# Reading an Interface Round by Round: A Minibinder for an ASCH Domain-Containing Protein

The target is an ASCH domain-containing protein from *Salinicoccus*. Every structure and every verdict on binding here is computed, and nothing was measured at the bench.

Target sequence: MDIKCVEATLKDDLETYYYPNQLAVWKVTFRTLLFTRKELVVTYGDAVTGNIGIVVDVPDVSSMEADEAKVIPRGISDDAFHEKSREALRKYFIYKRRVWKIPKIECDYVDSFFVPYQVEERTTKSGDTKYYLYEPLSNMYEELKKHKVIKSFVLGEGEIKV

Starting binder: NEIREVPFIAGDDDFVLTIEPDEDRDEDELRVFRVRPDGSERLVASNRAPAKPGGAAKLPVPLDEDPDDDDADFAIVHMTYLARGRFIRRFQ

A model of the two together, with the target as the first chain:
């Protein structure tokens, strides 16, 4: 299937899984003591758990063909992401930026894309099998057990409830 | 435009990520606070990241108020530094 995926350097020998994410670009109009200001702000969300936050950059993405069996299904609608993002932005401007009035928050667009993860199986000296998650974007390894969504999908332990 | 205090939502809870430079060590100190309904903030995670291209850090943020349980749920904040001090934040 064709997907939009964040560009990353993948390891050749590892299986790649694709994790769904969402972003939205917002125009925020708000009042300071002296001036009315406008800012563009980006929100970023995990499309399985619904966790979201404010970011400063949009990653580079490209179209690619991916094995559908390696694509983790999303659990969060665009509407739910939009609503959570709007609330996060409202809280940010009111409580951290200390604006004078409720800000005007307009969504320019919502987009969906995937983040690549790779899984490595290692056999210990005792013969036990351990699974590690490689994260191409950070060049970091971690035990797969710490990533419940990915672990369940890779090992077939059933769906993760949202 | 550099954001040093970043609110985020994980599960049904509000959090704030703070980013404090440590120029002597060429690192950033990263802290996550849980924001309670009364506005008080409690530190729940911290880490350090090299403040250079390719530097990265993760903060596992407990979603429960009592994180002593081995089965506690976590959200993970990912920080990855790009060239010129820019970085990607993901909230997983």
């Amino acid at each position: 299937m064709d997907i939009k995926c964040v560009e990353a350097t993948l390891k050749d020998d590892l299986e790649t899984y694709y994790y769904p994410n969402q972003l939205a670009v917002w125009k925020v109009t708000f009042r300071t003591l002296l001036f009315t200001r406008k800012e563009l702000v980006v929100t970023y969300g995990d499309a399985v758990t619904g966790n979201i936050g404010i970011v400063v950059d949009v990653p580079d993405v490209s179209s690619m063909e991916a094995d559908e069996a390696k694509v983790i299904p999303r659990g969060i609608s665009d509407d739910a992401f939009h609503e959570k993002s709007r609330e996060a932005l409202r809280k940010y401007f009111i409580y951290k930026r200390r604006v004078w009035k409720i800000p005007k928050i307009e969504c320019d667009y919502v987009d969906s894309f995937f983040v690549p993860y790779q899984v490595e199986e290692r056999t210990t000296k005792s013969g036990d099998t351990k699974y590690y998650l490689y994260e191409p974007l950070s060049n970091m390894y971690e035990e797969l057990k710490k990533h419940k969504v990915i672990k369940s999908f890779v090992l077939g332990e059933g769906e993760i409830k949202v | 435009n550099e954001i040093r205090e970043v609110p985020f939502i994980a599960g049904d809870d509000d959090f704030v990520l703070t980013i404090e430079p440590d120029e002597d060590r060429d690192e950033d100190e990263l802290r996550v606070f849980r924001v309670r309904p009364d506005g008080s903030e409690r530190l729940v995670a911290s880490n350090r990241a090299p403040a250079k291209p390719g530097g990265a850090a993760k903060l596992p943020v407990p979603l429960d108020e009592d994180p002593d349980d081995d089965d506690a749920d976590f959200a993970i904040v990912h920080m990855t530094y790009l060239a010129r001090g820019r970085f990607i934040r993901r909230f997983q």

## 1. Asp73 and Gln92

Take the starting binder as the template, the design each round mutates. What happens with leucine in place of Asp73, in a loop, and serine in place of Gln92, on the last strand?

The modelled interaction gets weaker, and the template stays as it is. In the template, Asp73 forms a salt bridge with the target's Lys148. Gln92 packs against the target's Tyr19 and Asp46, hydrogen-bonds to Tyr117, and uses its backbone to hydrogen-bond to Asn51. With both mutations, the model finds no dependable placement. One likely factor is that leucine has no charge to offer a lysine, though the pair can't be separated.

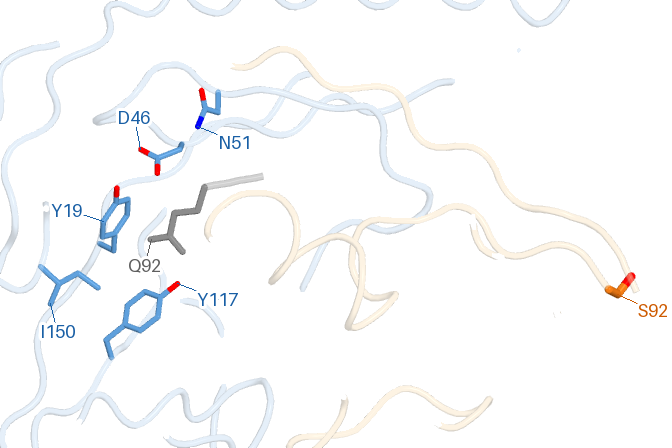
Serine in place of Gln92, laid onto the earlier design's pose, with target residues Tyr19, Asp46, Asn51, Tyr117 and Ile150; the old side chain is gray, the new one orange and the target blue. In every panel, a dashed line is a polar contact in that particular model; only those that persist from model to model count as bonds in the text.

## 2. Glu5 and Phe8

Now move to the first strand. What do glutamine in place of Glu5 and leucine in place of Phe8 do?

The modelled interaction weakens again, so the template is unchanged. Glu5 makes a salt bridge with Lys96 on a target helix, while Phe8 has only slight contact with the target's Ile52 and Gly53. The double mutant has no pose firm enough to show new contacts. Glutamine stays polar but gives up the negative charge, which may matter opposite a lysine. Phe8's share is unknown.

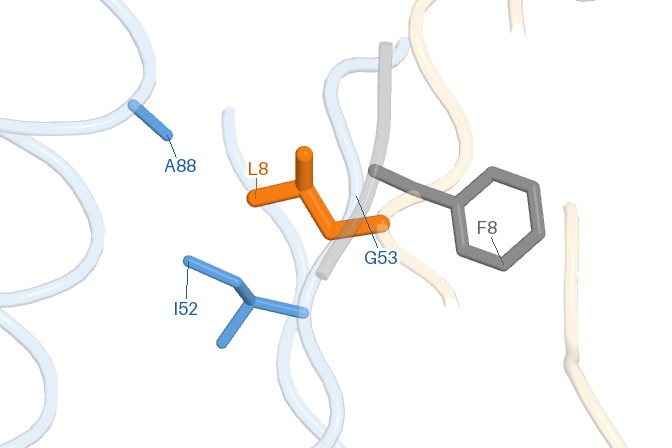
Leucine in place of Phe8, with target residues Ile52, Gly53 and Ala88.

## 3. Phe87 and Arg89

How does the last strand take asparagine in place of Phe87 together with valine in place of Arg89?

Badly: the modelled interaction gets much weaker, and the template holds. Phe87 lightly touches the target's Val56 and Asp57, and Arg89 packs against Val55. Neither replacement can be followed to a new contact, because the prediction is too unsure of where the binder sits. The old contacts are modest and don't explain so large a drop, nor do they say which mutation matters more.

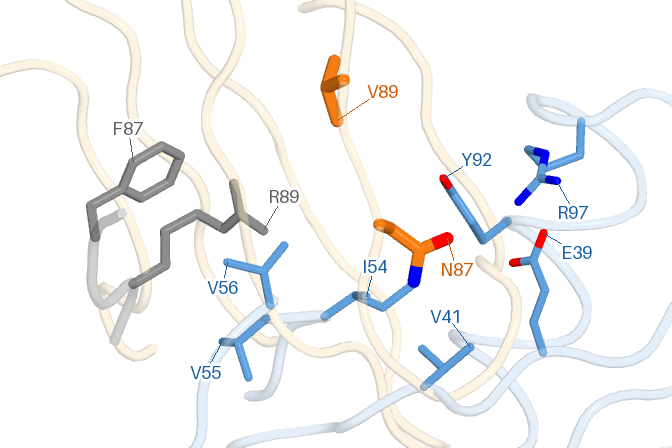
Asparagine in place of Phe87 and valine in place of Arg89, laid onto the earlier design's pose, with target residues Glu39, Val41, Ile54, Val55, Val56, Tyr92 and Arg97.

## 4. Ala10 and Ile76

Can the binder accommodate lysine in place of Ala10, on the first strand, and alanine in place of Ile76, on the sixth?

The modelled interaction becomes much weaker, and the template carries on. Ala10 packs against the target's Asn51, and Ile76 grazes Lys146 and His147. No trustworthy arrangement replaces these. Lysine is far larger than alanine and charged, so crowding near Asn51 is a reasonable suspicion, but Ile76 shrinks in the same round.

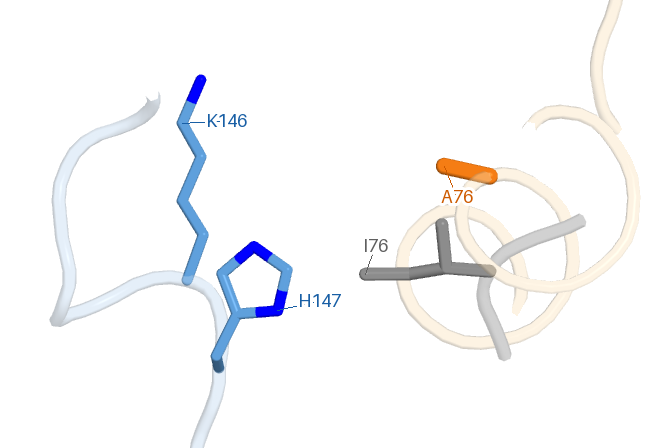
Alanine in place of Ile76, laid onto the earlier design's pose, with target residues Lys146 and His147.

## 5. Ala10 and Arg90

What if Ala10 becomes proline instead, with glutamine in place of Arg90 on the last strand?

The modelled interaction is again much weaker, and the template doesn't move. Before the change, Ala10 sits against Asn51 and Arg90 packs on the target's Tyr44. Afterward the computed complex is too uncertain to read. Glutamine is shorter than arginine and uncharged, which may cost some of that packing. Whether proline does more harm can't be told from this pair.

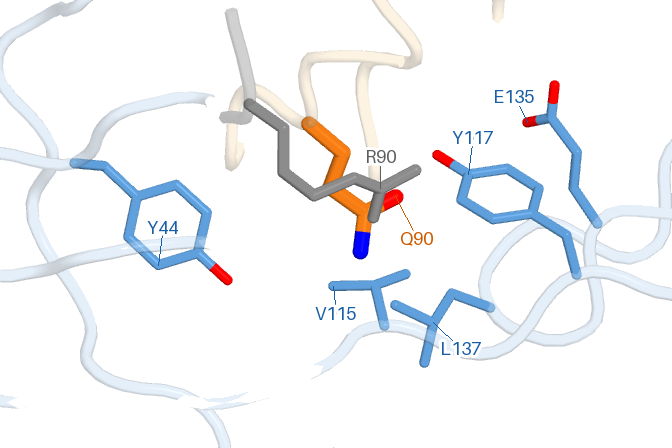
Glutamine in place of Arg90, laid onto the earlier design's pose, with target residues Tyr44, Val115, Tyr117, Glu135 and Leu137.

## 6. Ile9 and Arg86

How much changes with leucine in place of Ile9, on the first strand, and lysine in place of Arg86, on the last?

Hardly anything: the modelled interaction stays about level, and the template is kept. Leu9 does just what Ile9 did, pairing backbone to backbone with the target's Ile52 and packing against Ile52 and Ala88. Arg86 has a salt bridge and packing with Asp57, whereas Lys86 only brushes it. Elsewhere, Arg90 gains packing on Leu137, and His78 loses a hydrogen bond to Glu135. Both swaps preserve the broad character of the side chain, greasy for greasy and positive for positive, which probably explains the small effect.

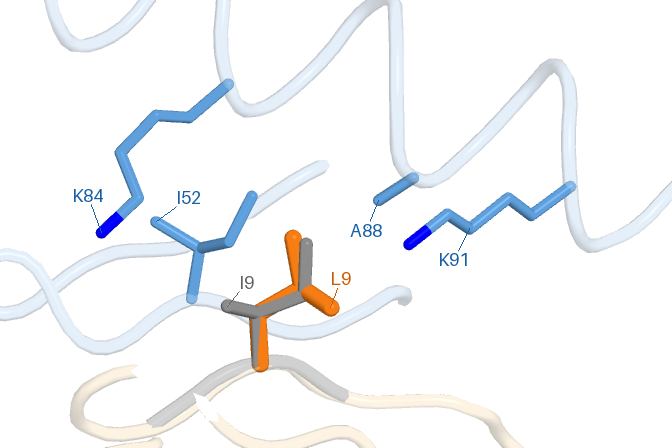
Leucine in place of Ile9, with target residues Ile52, Lys84, Ala88 and Lys91.

## 7. Asp73 and Ile76

Two familiar positions return. What follows from glutamine in place of Asp73 and asparagine in place of Ile76?

The modelled interaction gets weaker, and the template remains. Asp73 loses its salt bridge with Lys148, and Ile76 its light touch on Lys146 and His147; no settled pose shows what takes over. Like leucine in the first round, glutamine lacks the negative charge that suits Lys148. That fits the result without proving the cause.

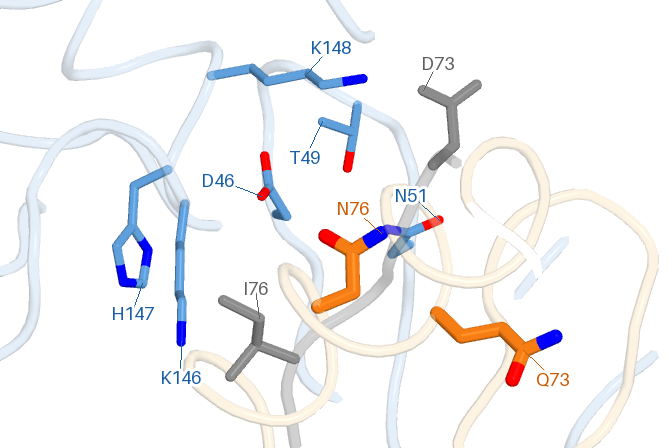
Asparagine in place of Ile76 and glutamine in place of Asp73, with target residues Asp46, Thr49, Asn51, Lys146, His147 and Lys148.

## 8. Val6 and Ala10

Is there space on the first strand for phenylalanine in place of Val6 and glutamine in place of Ala10?

Apparently not: the modelled interaction weakens, and the template stands. Val6 packs against the target's Ile54, and Ala10 against Asn51. The mutant's position on the target is left unresolved. Both new side chains are larger than the ones they replace, so a tight fit along this strand is the simplest guess.

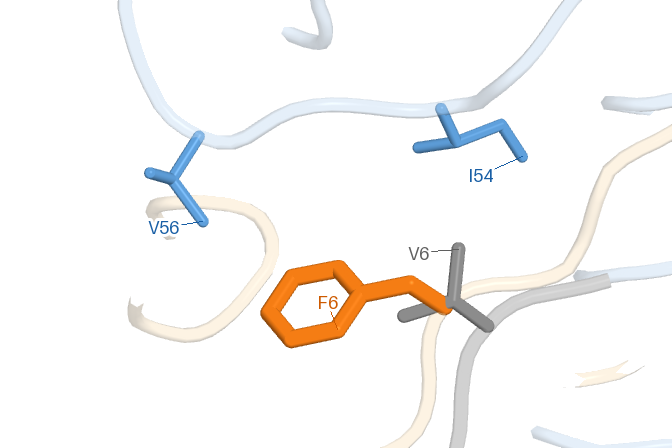
Phenylalanine in place of Val6, with target residues Ile54 and Val56.

## 9. Phe8 and Arg86

What does glutamate do in two places at once, replacing both Phe8 and Arg86?

It leaves the modelled interaction much weaker, and the template is retained. Phe8 has only a slight contact with Ile52 and Gly53, but Arg86 has a salt bridge with the target's Asp57. Glutamate at 86 would set negative against negative, a likely source of trouble. The confident contacts vanish, and Glu8 may contribute too.

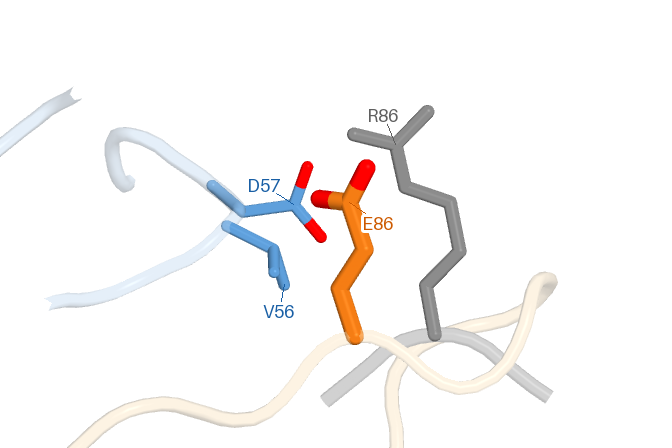
Glutamate in place of Arg86, laid onto the earlier design's pose, with target residues Val56 and Asp57.

## 10. Phe74 and Arg89

Valine in place of Arg89 comes back, now with histidine in place of Phe74 on the sixth strand. Does the new partner matter?

The modelled interaction gets stronger, and this double mutant becomes the template. The contacts don't explain why. Residue 74 has no steady target contact before or after, and Val89 merely skims Asn21 and Tyr44 where Arg89 packed on Val55. Ile3 also loses its packing on Val56, His78 its hydrogen bond to Glu135, and Arg90 its packing on Tyr44. What can be said is that valine at 89 isn't harmful in every setting.

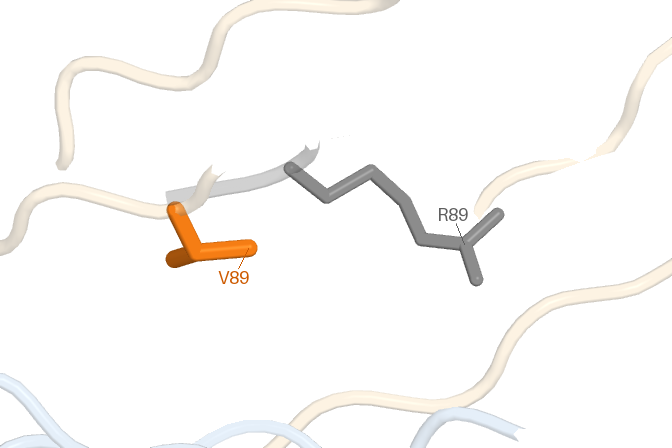
Valine in place of Arg89, with the old binder laid onto the new pose and no target residue close enough to be drawn.

## 11. Ala10 and Leu82

With the new template, how do leucine in place of Ala10 and methionine in place of Leu82, on the sixth strand, fare?

The modelled interaction drops sharply, and the template from round 10 is kept. There, Ala10 lies lightly against Asn51 and Ile52, and Leu82 packs on the target's Leu137. The mutant gives no reliable contacts. Leucine is much bulkier than alanine, so size at position 10 is again a plausible problem, with Met82 an unseparated partner.

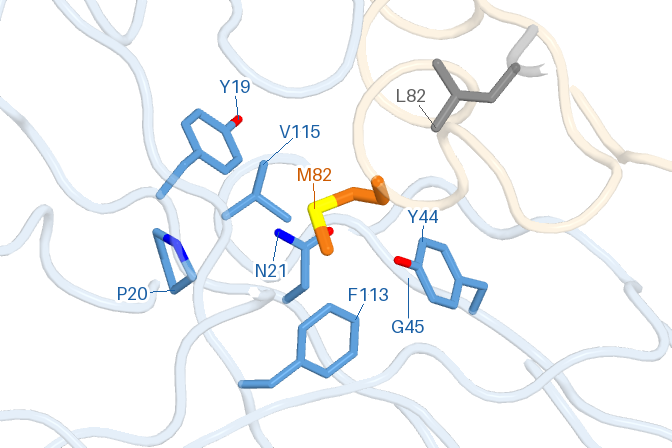
Methionine in place of Leu82, laid onto the earlier design's pose, with target residues Tyr19, Pro20, Asn21, Tyr44, Gly45, Phe113 and Val115.

## 12. Glu41 and Gln92

What becomes of the complex with arginine in place of Glu41, on the fourth strand, and methionine in place of Gln92?

The modelled interaction is much weaker, and the template survives. Glu41 holds a salt bridge with Lys96. In this template, Gln92 packs on His147 and its side chain hydrogen-bonds to the backbone of Lys148. None of this can be traced in the mutant. Arginine would face Lys96 with a like charge, a probable penalty, though methionine also gives up glutamine's polar group.

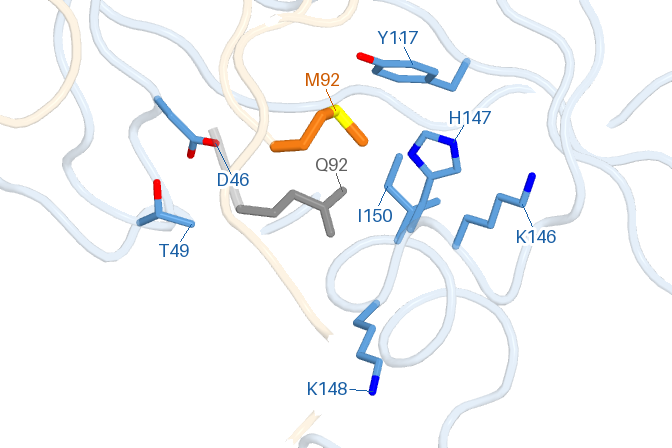
Methionine in place of Gln92, with target residues Asp46, Thr49, Tyr117, Lys146, His147, Lys148 and Ile150.

## 13. Lys58 and Arg90

Can the binder do without two positive charges, with alanine in place of Lys58, on the fifth strand, and phenylalanine in place of Arg90?

Not in the model: the interaction gets much weaker there, and the template stays put. Lys58 forms a salt bridge with the target's Glu135 and packs on Met140 and Glu142. Arg90 packs on Tyr19, Tyr117 and His147 and hydrogen-bonds to the last two. The mutant's own contacts can't be read. Alanine can't answer Glu135's charge, which probably hurts, but the blame may be shared.

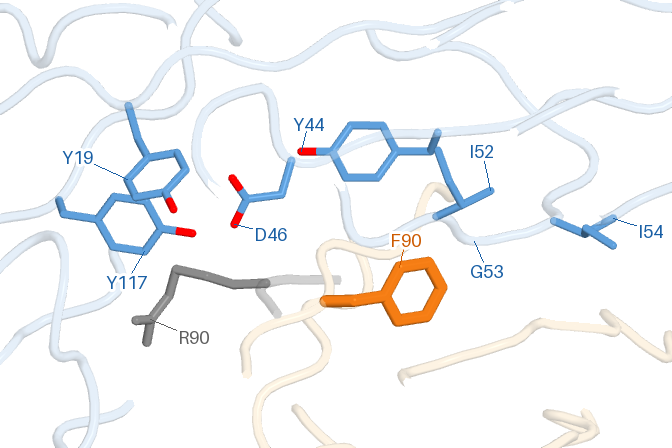
Phenylalanine in place of Arg90, with target residues Tyr19, Tyr44, Asp46, Ile52, Gly53, Ile54 and Tyr117.

## 14. Glu5 and Glu41

Two acids now give way to greasy side chains: phenylalanine in place of Glu5 and leucine in place of Glu41. What does the prediction say?

The modelled interaction becomes much weaker, and the template is still the one from round 10. Glu41 has the salt bridge with Lys96, while Glu5 only lightly touches the same lysine. The replacements yield no clear pose. Removing both negative charges near Lys96 is the likeliest reason, although the round doesn't rank them.

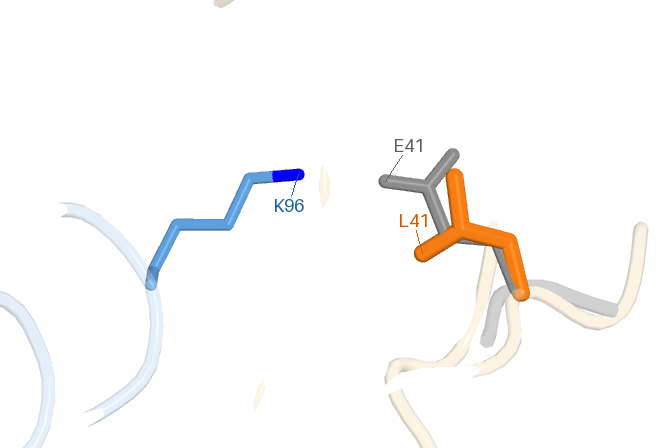
Leucine in place of Glu41, laid onto the earlier design's pose, with target residue Lys96.

## 15. Thr80 and Phe87

What happens with valine in place of Thr80, on the sixth strand, and glutamine in place of Phe87, on the last?

The modelled interaction gets stronger, and the pair is carried forward. Thr80 packs on and hydrogen-bonds to Glu135; Val80 packs on the target's Leu137 and Ser138 instead. Phe87 gives up packing on Val55, and Gln87 makes a backbone hydrogen bond to Asp57. His78 picks up a hydrogen bond to Glu135, and Ile88 packs on Asp57 and Val58, while Phe91 loses its packing on Asn51. A nonpolar valine beside Leu137 may help, but the two mutations aren't tested apart.

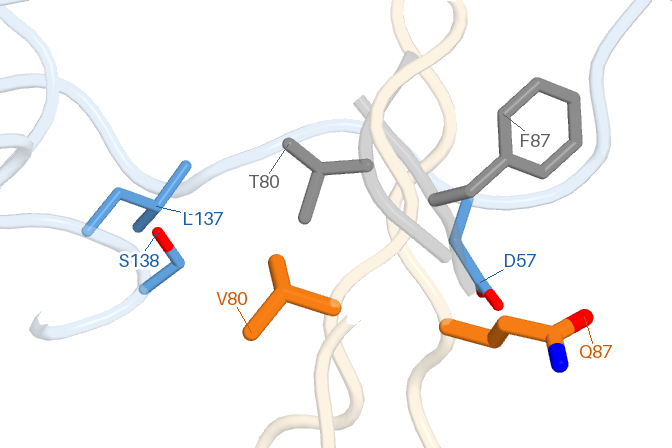
Valine in place of Thr80 and glutamine in place of Phe87, with the old binder laid onto the new pose and target residues Asp57, Leu137 and Ser138.

## 16. Pro60 and Leu82

And threonine in place of Pro60, on the fifth strand, with tyrosine in place of Leu82?

The modelled interaction gets much stronger, and this version becomes the template. Yet the mutated residues show little reason for it: position 60 has no steady target contact either way, and Tyr82 touches Leu137 as lightly as Leu82 did. The gains lie elsewhere. Arg86 forms a salt bridge with Asp57 in place of packing on it, Arg90 packs on Leu137, and Gln92 hydrogen-bonds to His147. Against that, His78 loses its hydrogen bond to Glu135 and Gln87 its backbone bond to Asp57. How the mutations bring this about remains open.

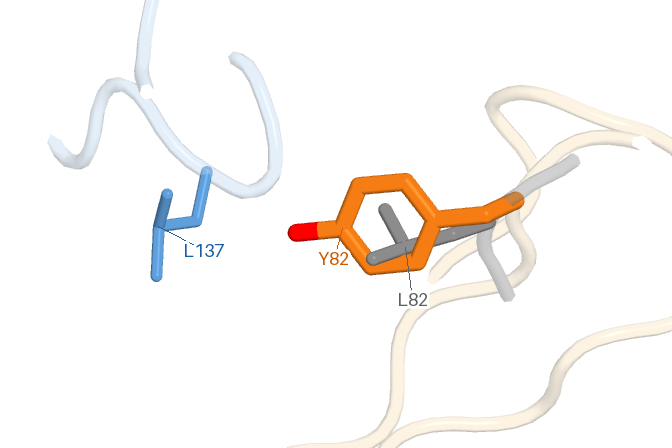
Tyrosine in place of Leu82, with target residue Leu137.

## The design that comes out on top

The template from round 16 is the best of the series, with a much stronger predicted interaction than the starting binder. It carries six mutations: threonine at 60, histidine at 74, valine at 80, tyrosine at 82, glutamine at 87 and valine at 89.

Final binder: NEIREVPFIAGDDDFVLTIEPDEDRDEDELRVFRVRPDGSERLVASNRAPAKPGGAAKLTVPLDEDPDDDDADHAIVHMVYYARGRQIVRFQ

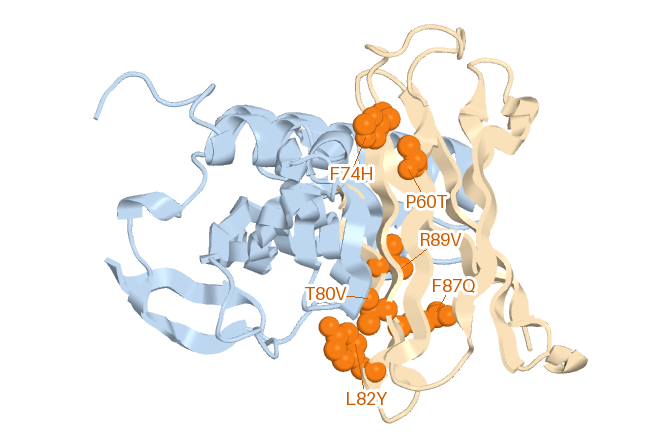
The whole final complex, with the target in pale blue, the binder in pale orange and the side chains that differ from the start as orange spheres.

## What this target wants from a binder

The predictions favor a first strand that pairs with the target's Ile52 and Ile54 through its backbone. Ile9 can be leucine at little cost, while position 10 seems to want a small residue: lysine, proline, glutamine and leucine all accompany weaker predictions, though never alone.

Charge should be matched. Acids at binder positions 5, 14 and 41 suit the target's Lys91 and Lys96, although the contact from Glu41 is absent from the final interface. Lys58 suits Glu135 and Glu142. At position 86 a positive charge suits Asp57: lysine is tolerated, while glutamate appears in a much weaker design.

On the last strand, Arg90 and Gln92 reach a mixed patch around Tyr44, Tyr117, Leu137 and His147, and no tested replacement at either does well. Near Leu137 and Ser138, valine at 80 looks suitable.

What to avoid, then, is bulk at position 10, lost or reversed charge opposite the lysines and acids, and swapping out Arg90 or Gln92. Since mutations always came in pairs, these are leanings, not proofs. Valine at 89 shows why: it appears in both a much weaker design and a stronger one.